Binder design notes on a tail completion protein

The target is the tail completion protein from a Clostridiales bacterium.

Target sequence: MTDIFASAVGAALGASFPGVAITVGRPPADATAPSLFFTVDRFYSSGGDPKVAVKIRYFTAGAPSAVHDGSALLNAVRELSPGDDKVVAESYECKAYDRYSELTVVYSGEMAATIPPPAYGSVPMKSIEINVSFI

Starting minibinder sequence: GRSNRYTLIFDKDGKLISADESGTDEPIDKFIKKLLKSPDGKLDPEDVPASISEKQLKSIQKTIKFARKNGNAEVDMRFIYED

All structures and effects on binding described here are computed predictions, not laboratory measurements.

The first step changes the binder from I to F at position 28, D to N at 47 and S to Y at 51, which may render it less potent than the starting design, our baseline. The binder's I28, in helix 1, and S51, in a loop, both rest against target M125, while D47 has no stable contact. The variant cannot be placed reliably. Two aromatic rings may crowd M125, though no substitution is tested alone.

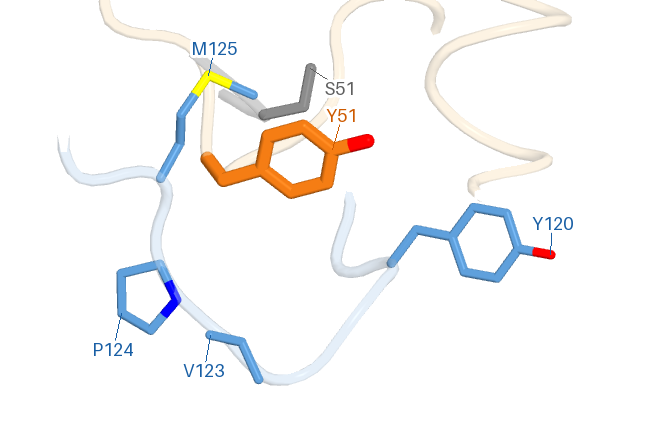
S to Y at position 51 near target Y120, V123, P124 and M125, with the old side chain gray, the new one orange and target residues blue. In every panel, a dashed line is a polar contact in that particular model; a bond that most other predictions lack is treated as absent in the text.

For the variant with E to T at position 46 and I to V at 80, we'd expect binding on par with the baseline's. Loop position 46 stays clear of the target. In strand 3, the shorter V80 stops touching target E129 but keeps the backbone hydrogen bonds to K126 and S127, which probably matter more. Neither substitution is kept.

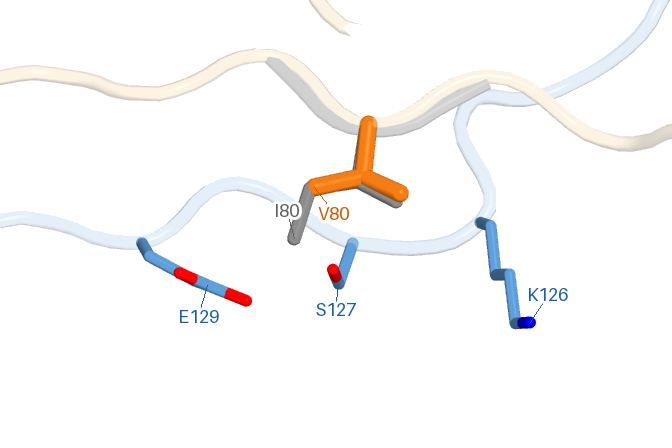
I to V at position 80 beside target K126, S127 and E129, with the old binder overlaid on the new pose.

What N to R at position 70 and V to I at 75 do to predicted binding is leave it about as is. At the end of helix 2, R70 lies against target F134 as the asparagine did. In strand 3, position 75 only grazes the target with either side chain, and binder I60 loses touch with target I130. The baseline stands.

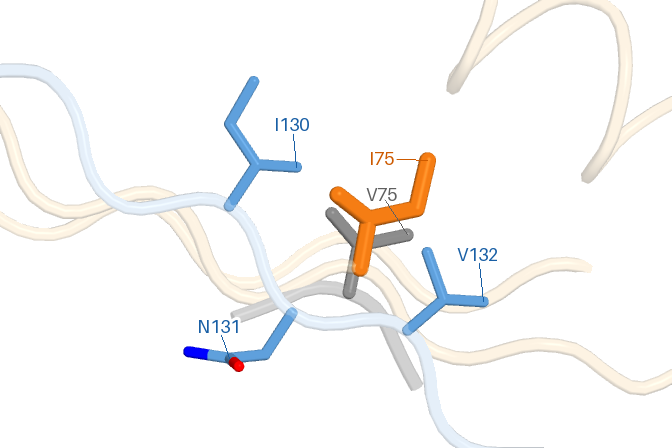
V to I at position 75, with target I130, N131 and V132.

If Q to I at position 56, N to D at 72 and D to E at 76 are tested together, the variant is predicted to come out behind the baseline. The binder's Q56, in helix 2, leans on target I128, and its N72 and D76 pair through the backbone with target I135 and N131. No dependable bound structure emerges, and the old contacts do not reveal which substitution is responsible.

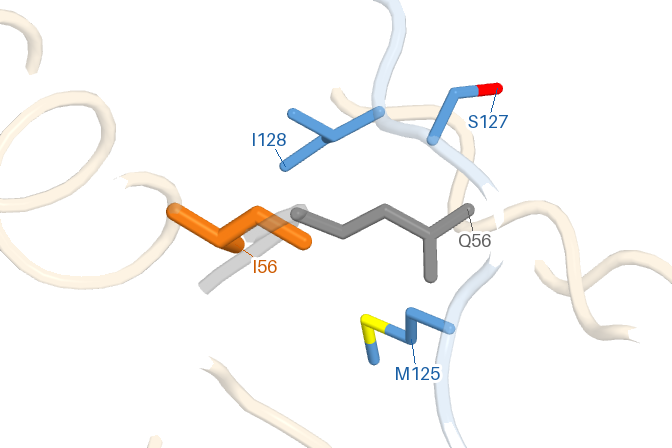
Q to I at position 56, near target M125, S127 and I128.

S to Y at position 51 with F to L at 79 may render the binder far less potent than the baseline. The binder's F79 reaches from strand 3 to target M125 and I128, and S51 also touches M125. The variant's placement is uncertain. Leucine may fill this hydrophobic patch less well than a ring, but the tyrosine could equally be at fault.

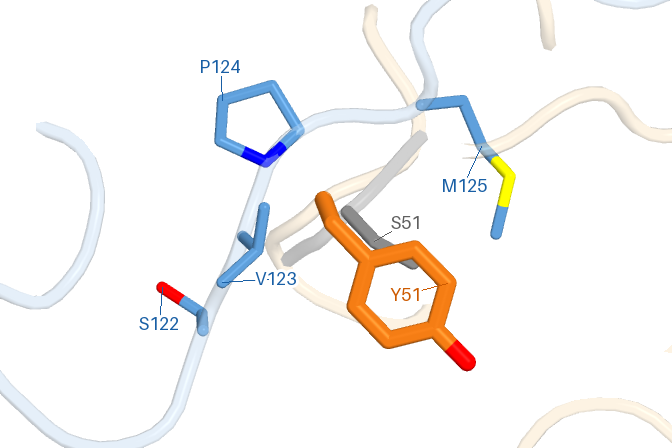
S to Y at position 51 near target S122, V123, P124 and M125, with the variant overlaid on the earlier pose.

For the variant with N to M at position 72, D to R at 76 and I to L at 80, we'd expect binding much like the baseline's. The pose shifts, yet all three keep their backbone hydrogen bonds to the target strand. Target E129 now meets binder R78 instead of residue 80. Even a charge reversal is tolerated, suggesting that these positions contribute mainly through the main chain. Nothing is carried forward.

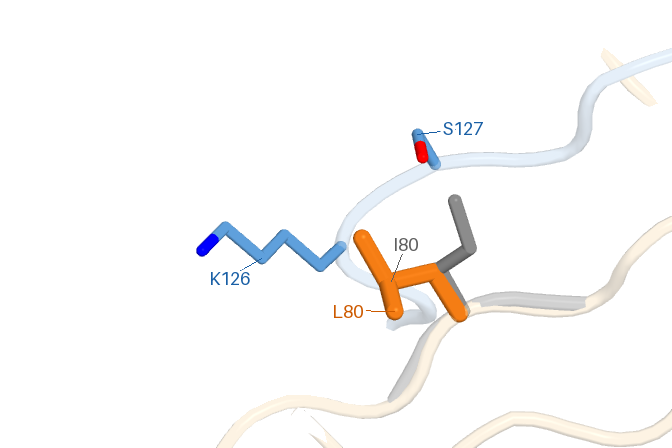
I to L at position 80 beside target K126 and S127, with the old binder overlaid on the new pose.

The predicted effect of S to W at position 51 and Q to V at 56 is to weaken binding. The original binder residues touch target M125 and I128, and the variant has no trustworthy docked position. A rigid ring may fit this loop poorly, or valine, branched close to the backbone, may unsettle helix 2.

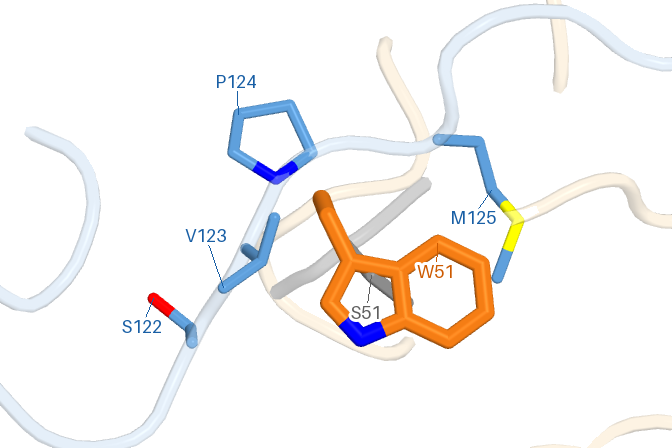
S to W at position 51 near target S122, V123, P124 and M125, with the variant overlaid on the earlier pose.

If E to L at position 54 and I to E at 60 are tested, the model says the pair should come out far behind the baseline. Both lie in helix 2, where E54 has no lasting target contact and I60 touches target I130. The complex no longer settles into a clear arrangement. Putting a charge against that hydrophobic residue is a plausible cause.

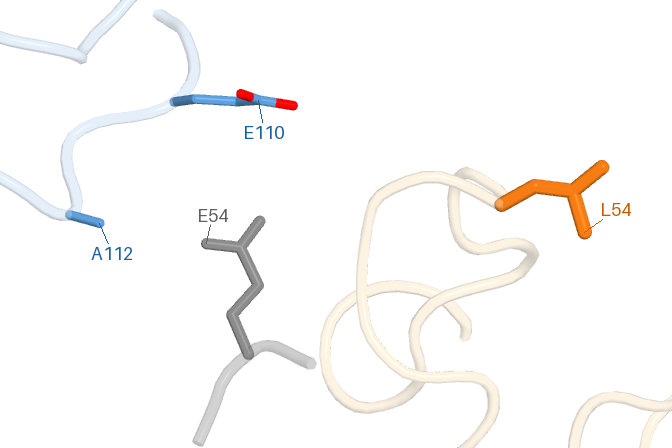
E to L at position 54 near target E110 and A112, with the variant overlaid on the earlier pose.

A to F at position 19, E to W at 26 and K to F at 33 may render the binder more potent than the baseline. None of the old residues holds a target contact. Now F19, in strand 2, nestles among target A66, V67, Y92 and C94 and bonds to the C94 backbone. From helix 1, W26 meets target L74 and R78, and F33 meets S71 and L74.

The pose shifts, and binder I17 and S18 hydrogen-bond to the backbone of target A96 and C94. The rings appear to cover a largely hydrophobic surface between a target helix and strand. That seems to outweigh binder I28 and S51 leaving target M125, and binder D20 approaching the like-charged target E93. This variant becomes the baseline.

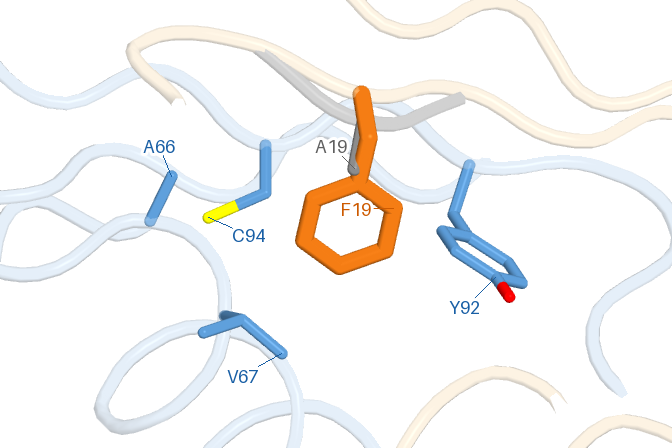
A to F at position 19 among target A66, V67, Y92 and C94, with the old binder overlaid on the new pose.

For the variant with K to E at position 30, F to I at 31 and N to G at 72, we'd expect binding to be far weaker than the baseline's. In helix 1, K30 and F31 both touch target Y120, and N72 pairs with target I135. No reliable pose remains. Disturbing the Y120 contacts could explain this, as could flexible glycine loosening the start of strand 3.

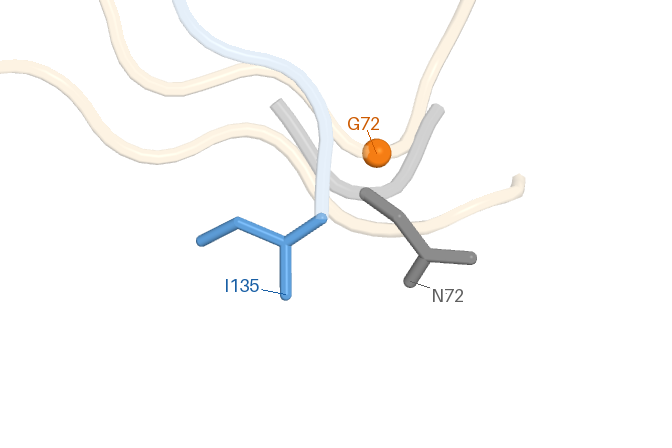
N to G at position 72, beside target I135.

What D to P at position 29, A to V at 73 and I to E at 80 do to predicted binding is weaken it greatly. The binder's D29 hydrogen-bonds to target Y92, A73 sits against target F134, and I80 touches target K126 and E129. The model cannot dock the variant convincingly. Proline could distort helix 1, valine could crowd F134, and glutamate could repel E129.

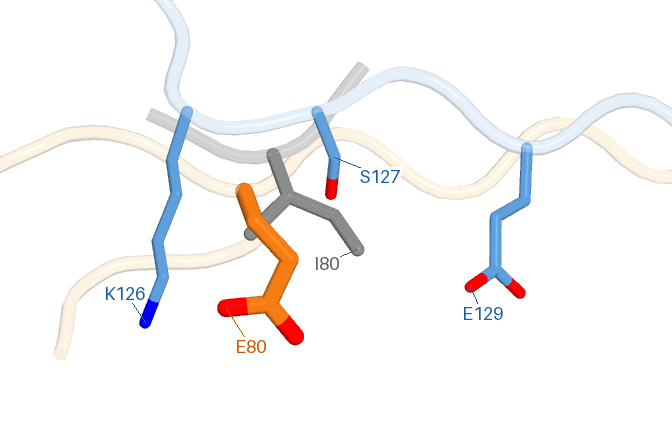
I to E at position 80, with target K126, S127 and E129.

If S to K at position 22, D to Y at 29 and D to S at 76 are tested, the variant is expected to trail the baseline. The binder's S22 merely brushes target E90 and S91, and D76 pairs through its backbone with target N131. The bound arrangement is again unclear. Losing the aspartate that bonds to target Y92 is one possible reason, though it is not isolated.

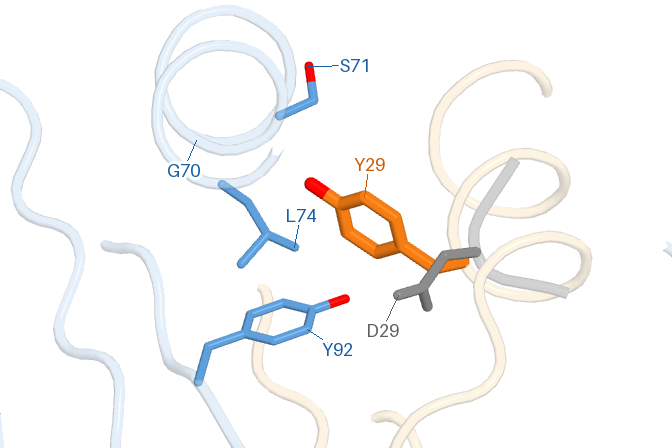
D to Y at position 29 near target G70, S71, L74 and Y92, with the variant overlaid on the earlier pose.

Reverting F to A at position 19 and F to K at 33 may render the binder less potent than the baseline. A19 loses its hold on the target, and K33 leaves target S71 and L74 for a salt bridge with target D49. The pose shifts, the bonds to target C94 and A96 vanish, and binder I28 and S51 return to target M125. W26 alone is apparently not enough, so one or both phenylalanines matter.

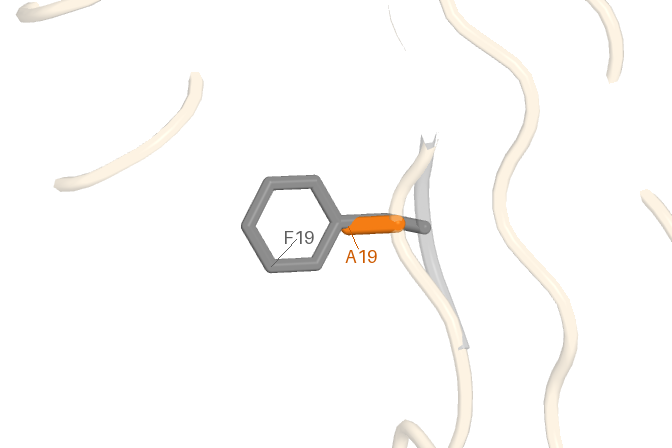
F to A at position 19, with the old binder overlaid on the new pose and no target residue close enough to draw.

For the variant with E to W at position 21 and K to T at 37, we'd expect weaker binding than the baseline's. W21 touches target G70, Y92, C94 and L103, but lacks the backbone bond that E21 makes to Y92. T37, in helix 1, still touches target V67 and H68 but loses the lysine's hydrogen bond to S71. Binder I17 and S18 also lose their bonds, so the ring may disrupt strand 2 pairing. New contacts with target Y120 do not compensate.

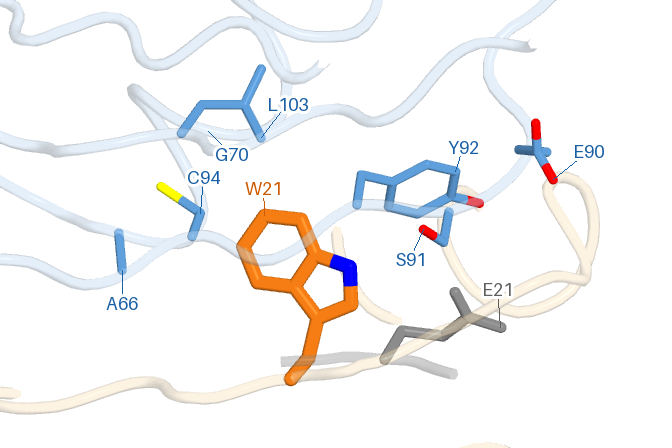
E to W at position 21, among target A66, G70, E90, S91, Y92, C94 and L103.

The predicted effect of E to I at position 74 and E to N at 82 is to strengthen binding. I74 keeps its backbone bond to target S133 and adds a hydrophobic contact with I135. N82, in the terminal loop, still bonds to the backbone of target P124 and touches K126. Elsewhere, binder I28 regains target M125, and binder D29 and F33 close in on target Y92, while contacts with target V123 and V132 fade. Either substitution may supply the gain, and both enter the baseline.

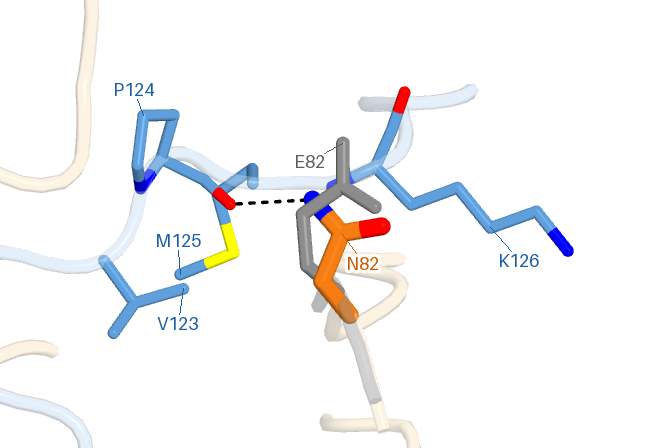
E to N at position 82, beside target V123, P124, M125 and K126.

If E to M at position 21 and R to K at 78 are tested, the model says they should come out ahead of the baseline. M21 keeps the backbone bond and side-chain contact with target Y92, and K78 keeps the pairing with target E129. Binder F19 trades target V67 for G70, and binder I52 and I60 leave target I128. These contacts do not clearly explain the gain, though a flexible, uncharged methionine may suit the Y92 ring. Both substitutions are kept.

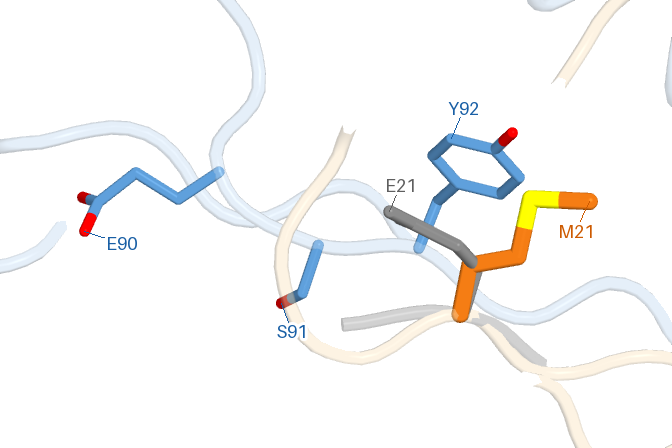
E to M at position 21, with target E90, S91 and Y92.

T to E at position 24 with Q to H at 56 may render the binder far less potent than the baseline. H56 still touches target I128. In the loop after strand 2, however, E24 loses the threonine's hydrogen bond to the target A89 backbone and its contacts with E90 and Y92. Binder G23, W26 and I28 let go of target E90, L74 and M125, respectively, despite new contacts around target Y120. Repulsion between E24 and target E90 is a reasonable suspect.

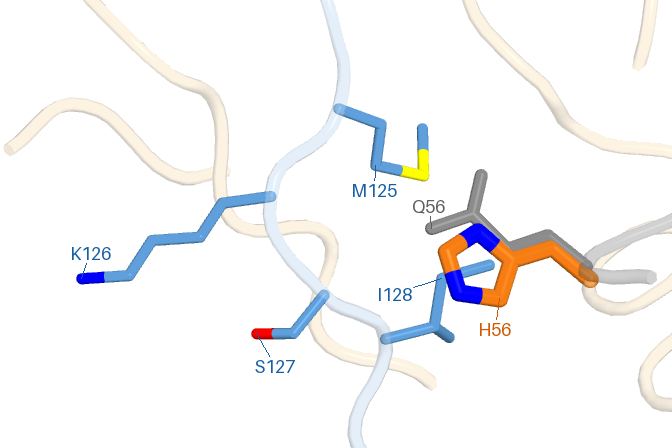
Q to H at position 56, near target M125, K126, S127 and I128.

For the variant with G to D at position 23 and S to R at 51, we'd expect binding on par with the baseline's. D23 preserves the backbone bond to target E90. R51 keeps its bond to target M125, lies along Y120 and M125, and hydrogen-bonds to the V123 backbone. A long, flexible side chain therefore fits here in this pose, but the added contacts bring no net gain. The baseline stays.

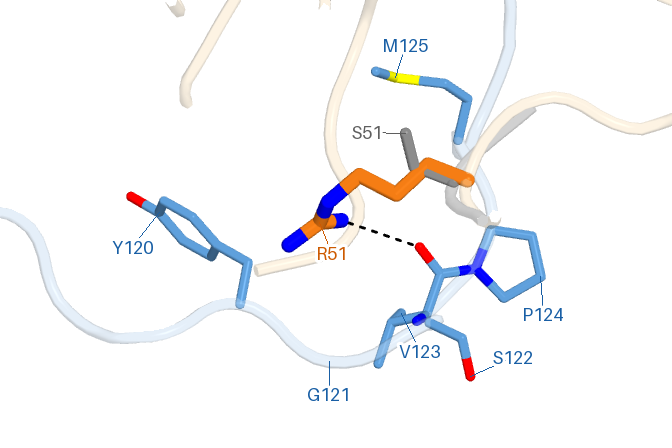
S to R at position 51, among target Y120, G121, S122, V123, P124 and M125.

What D to S at position 76 and K to Q at 78 do to predicted binding is leave it essentially unchanged. Both retain their backbone bonds, to target N131 and E129 respectively, so neither charge appears necessary. These substitutions are not kept.

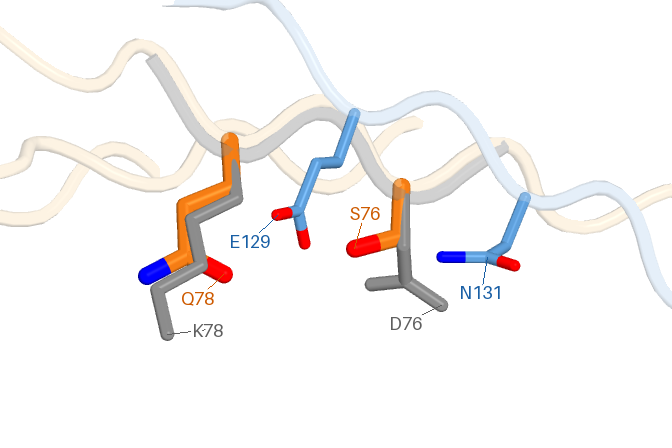
D to S at position 76 and K to Q at 78, with target E129 and N131.

The best design carries F19, M21, W26, F33, I74, K78 and N82. It is predicted to bind far better than the starting design, and its interface is modelled with confidence.

Final sequence: GRSNRYTLIFDKDGKLISFDMSGTDWPIDKFIFKLLKSPDGKLDPEDVPASISEKQLKSIQKTIKFARKNGNAIVDMKFIYND

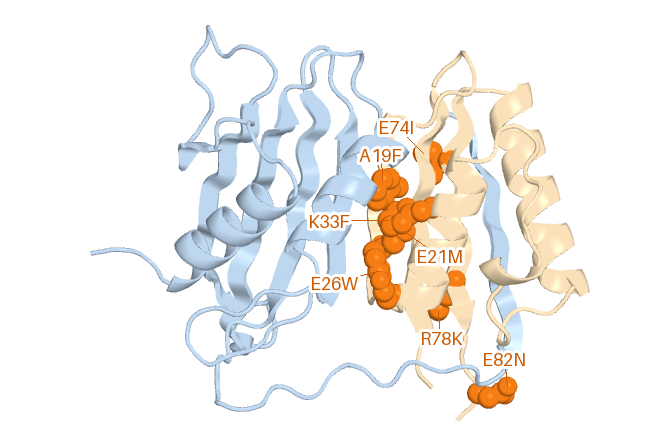
The whole final complex, with the target pale blue, the binder pale orange and side chains that differ from the start as orange spheres.

The predictions favor a binder that pairs with two target strands, with binder residues 72 to 82 running along target P124 to I135 and binder residues 17 to 24 along target A89 to A96. They favor aromatic side chains at binder positions 19, 26 and 33, taken as a group, covering the target surface from A66 to R78 and around Y92 and C94. The favored design also has methionine at 21 against target Y92, isoleucine at 74 against target I135, and asparagine at 82 bonded to target P124. Binder T24, D29 and K37 supply hydrogen bonds worth preserving, and F79 covers target M125 and I128. Positions 76 and 78 accept varied side chains, while 80 accepts isoleucine, valine or leucine.

The predictions disfavor variants with rings at binder position 51, tryptophan at 21, glutamate at 24, 60 or 80, glycine at 72, or replacements for Q56 or D29. Each came with other substitutions, so these are cautions rather than isolated effects. Overall, the model prefers added hydrophobic contact that leaves both strand pairings intact.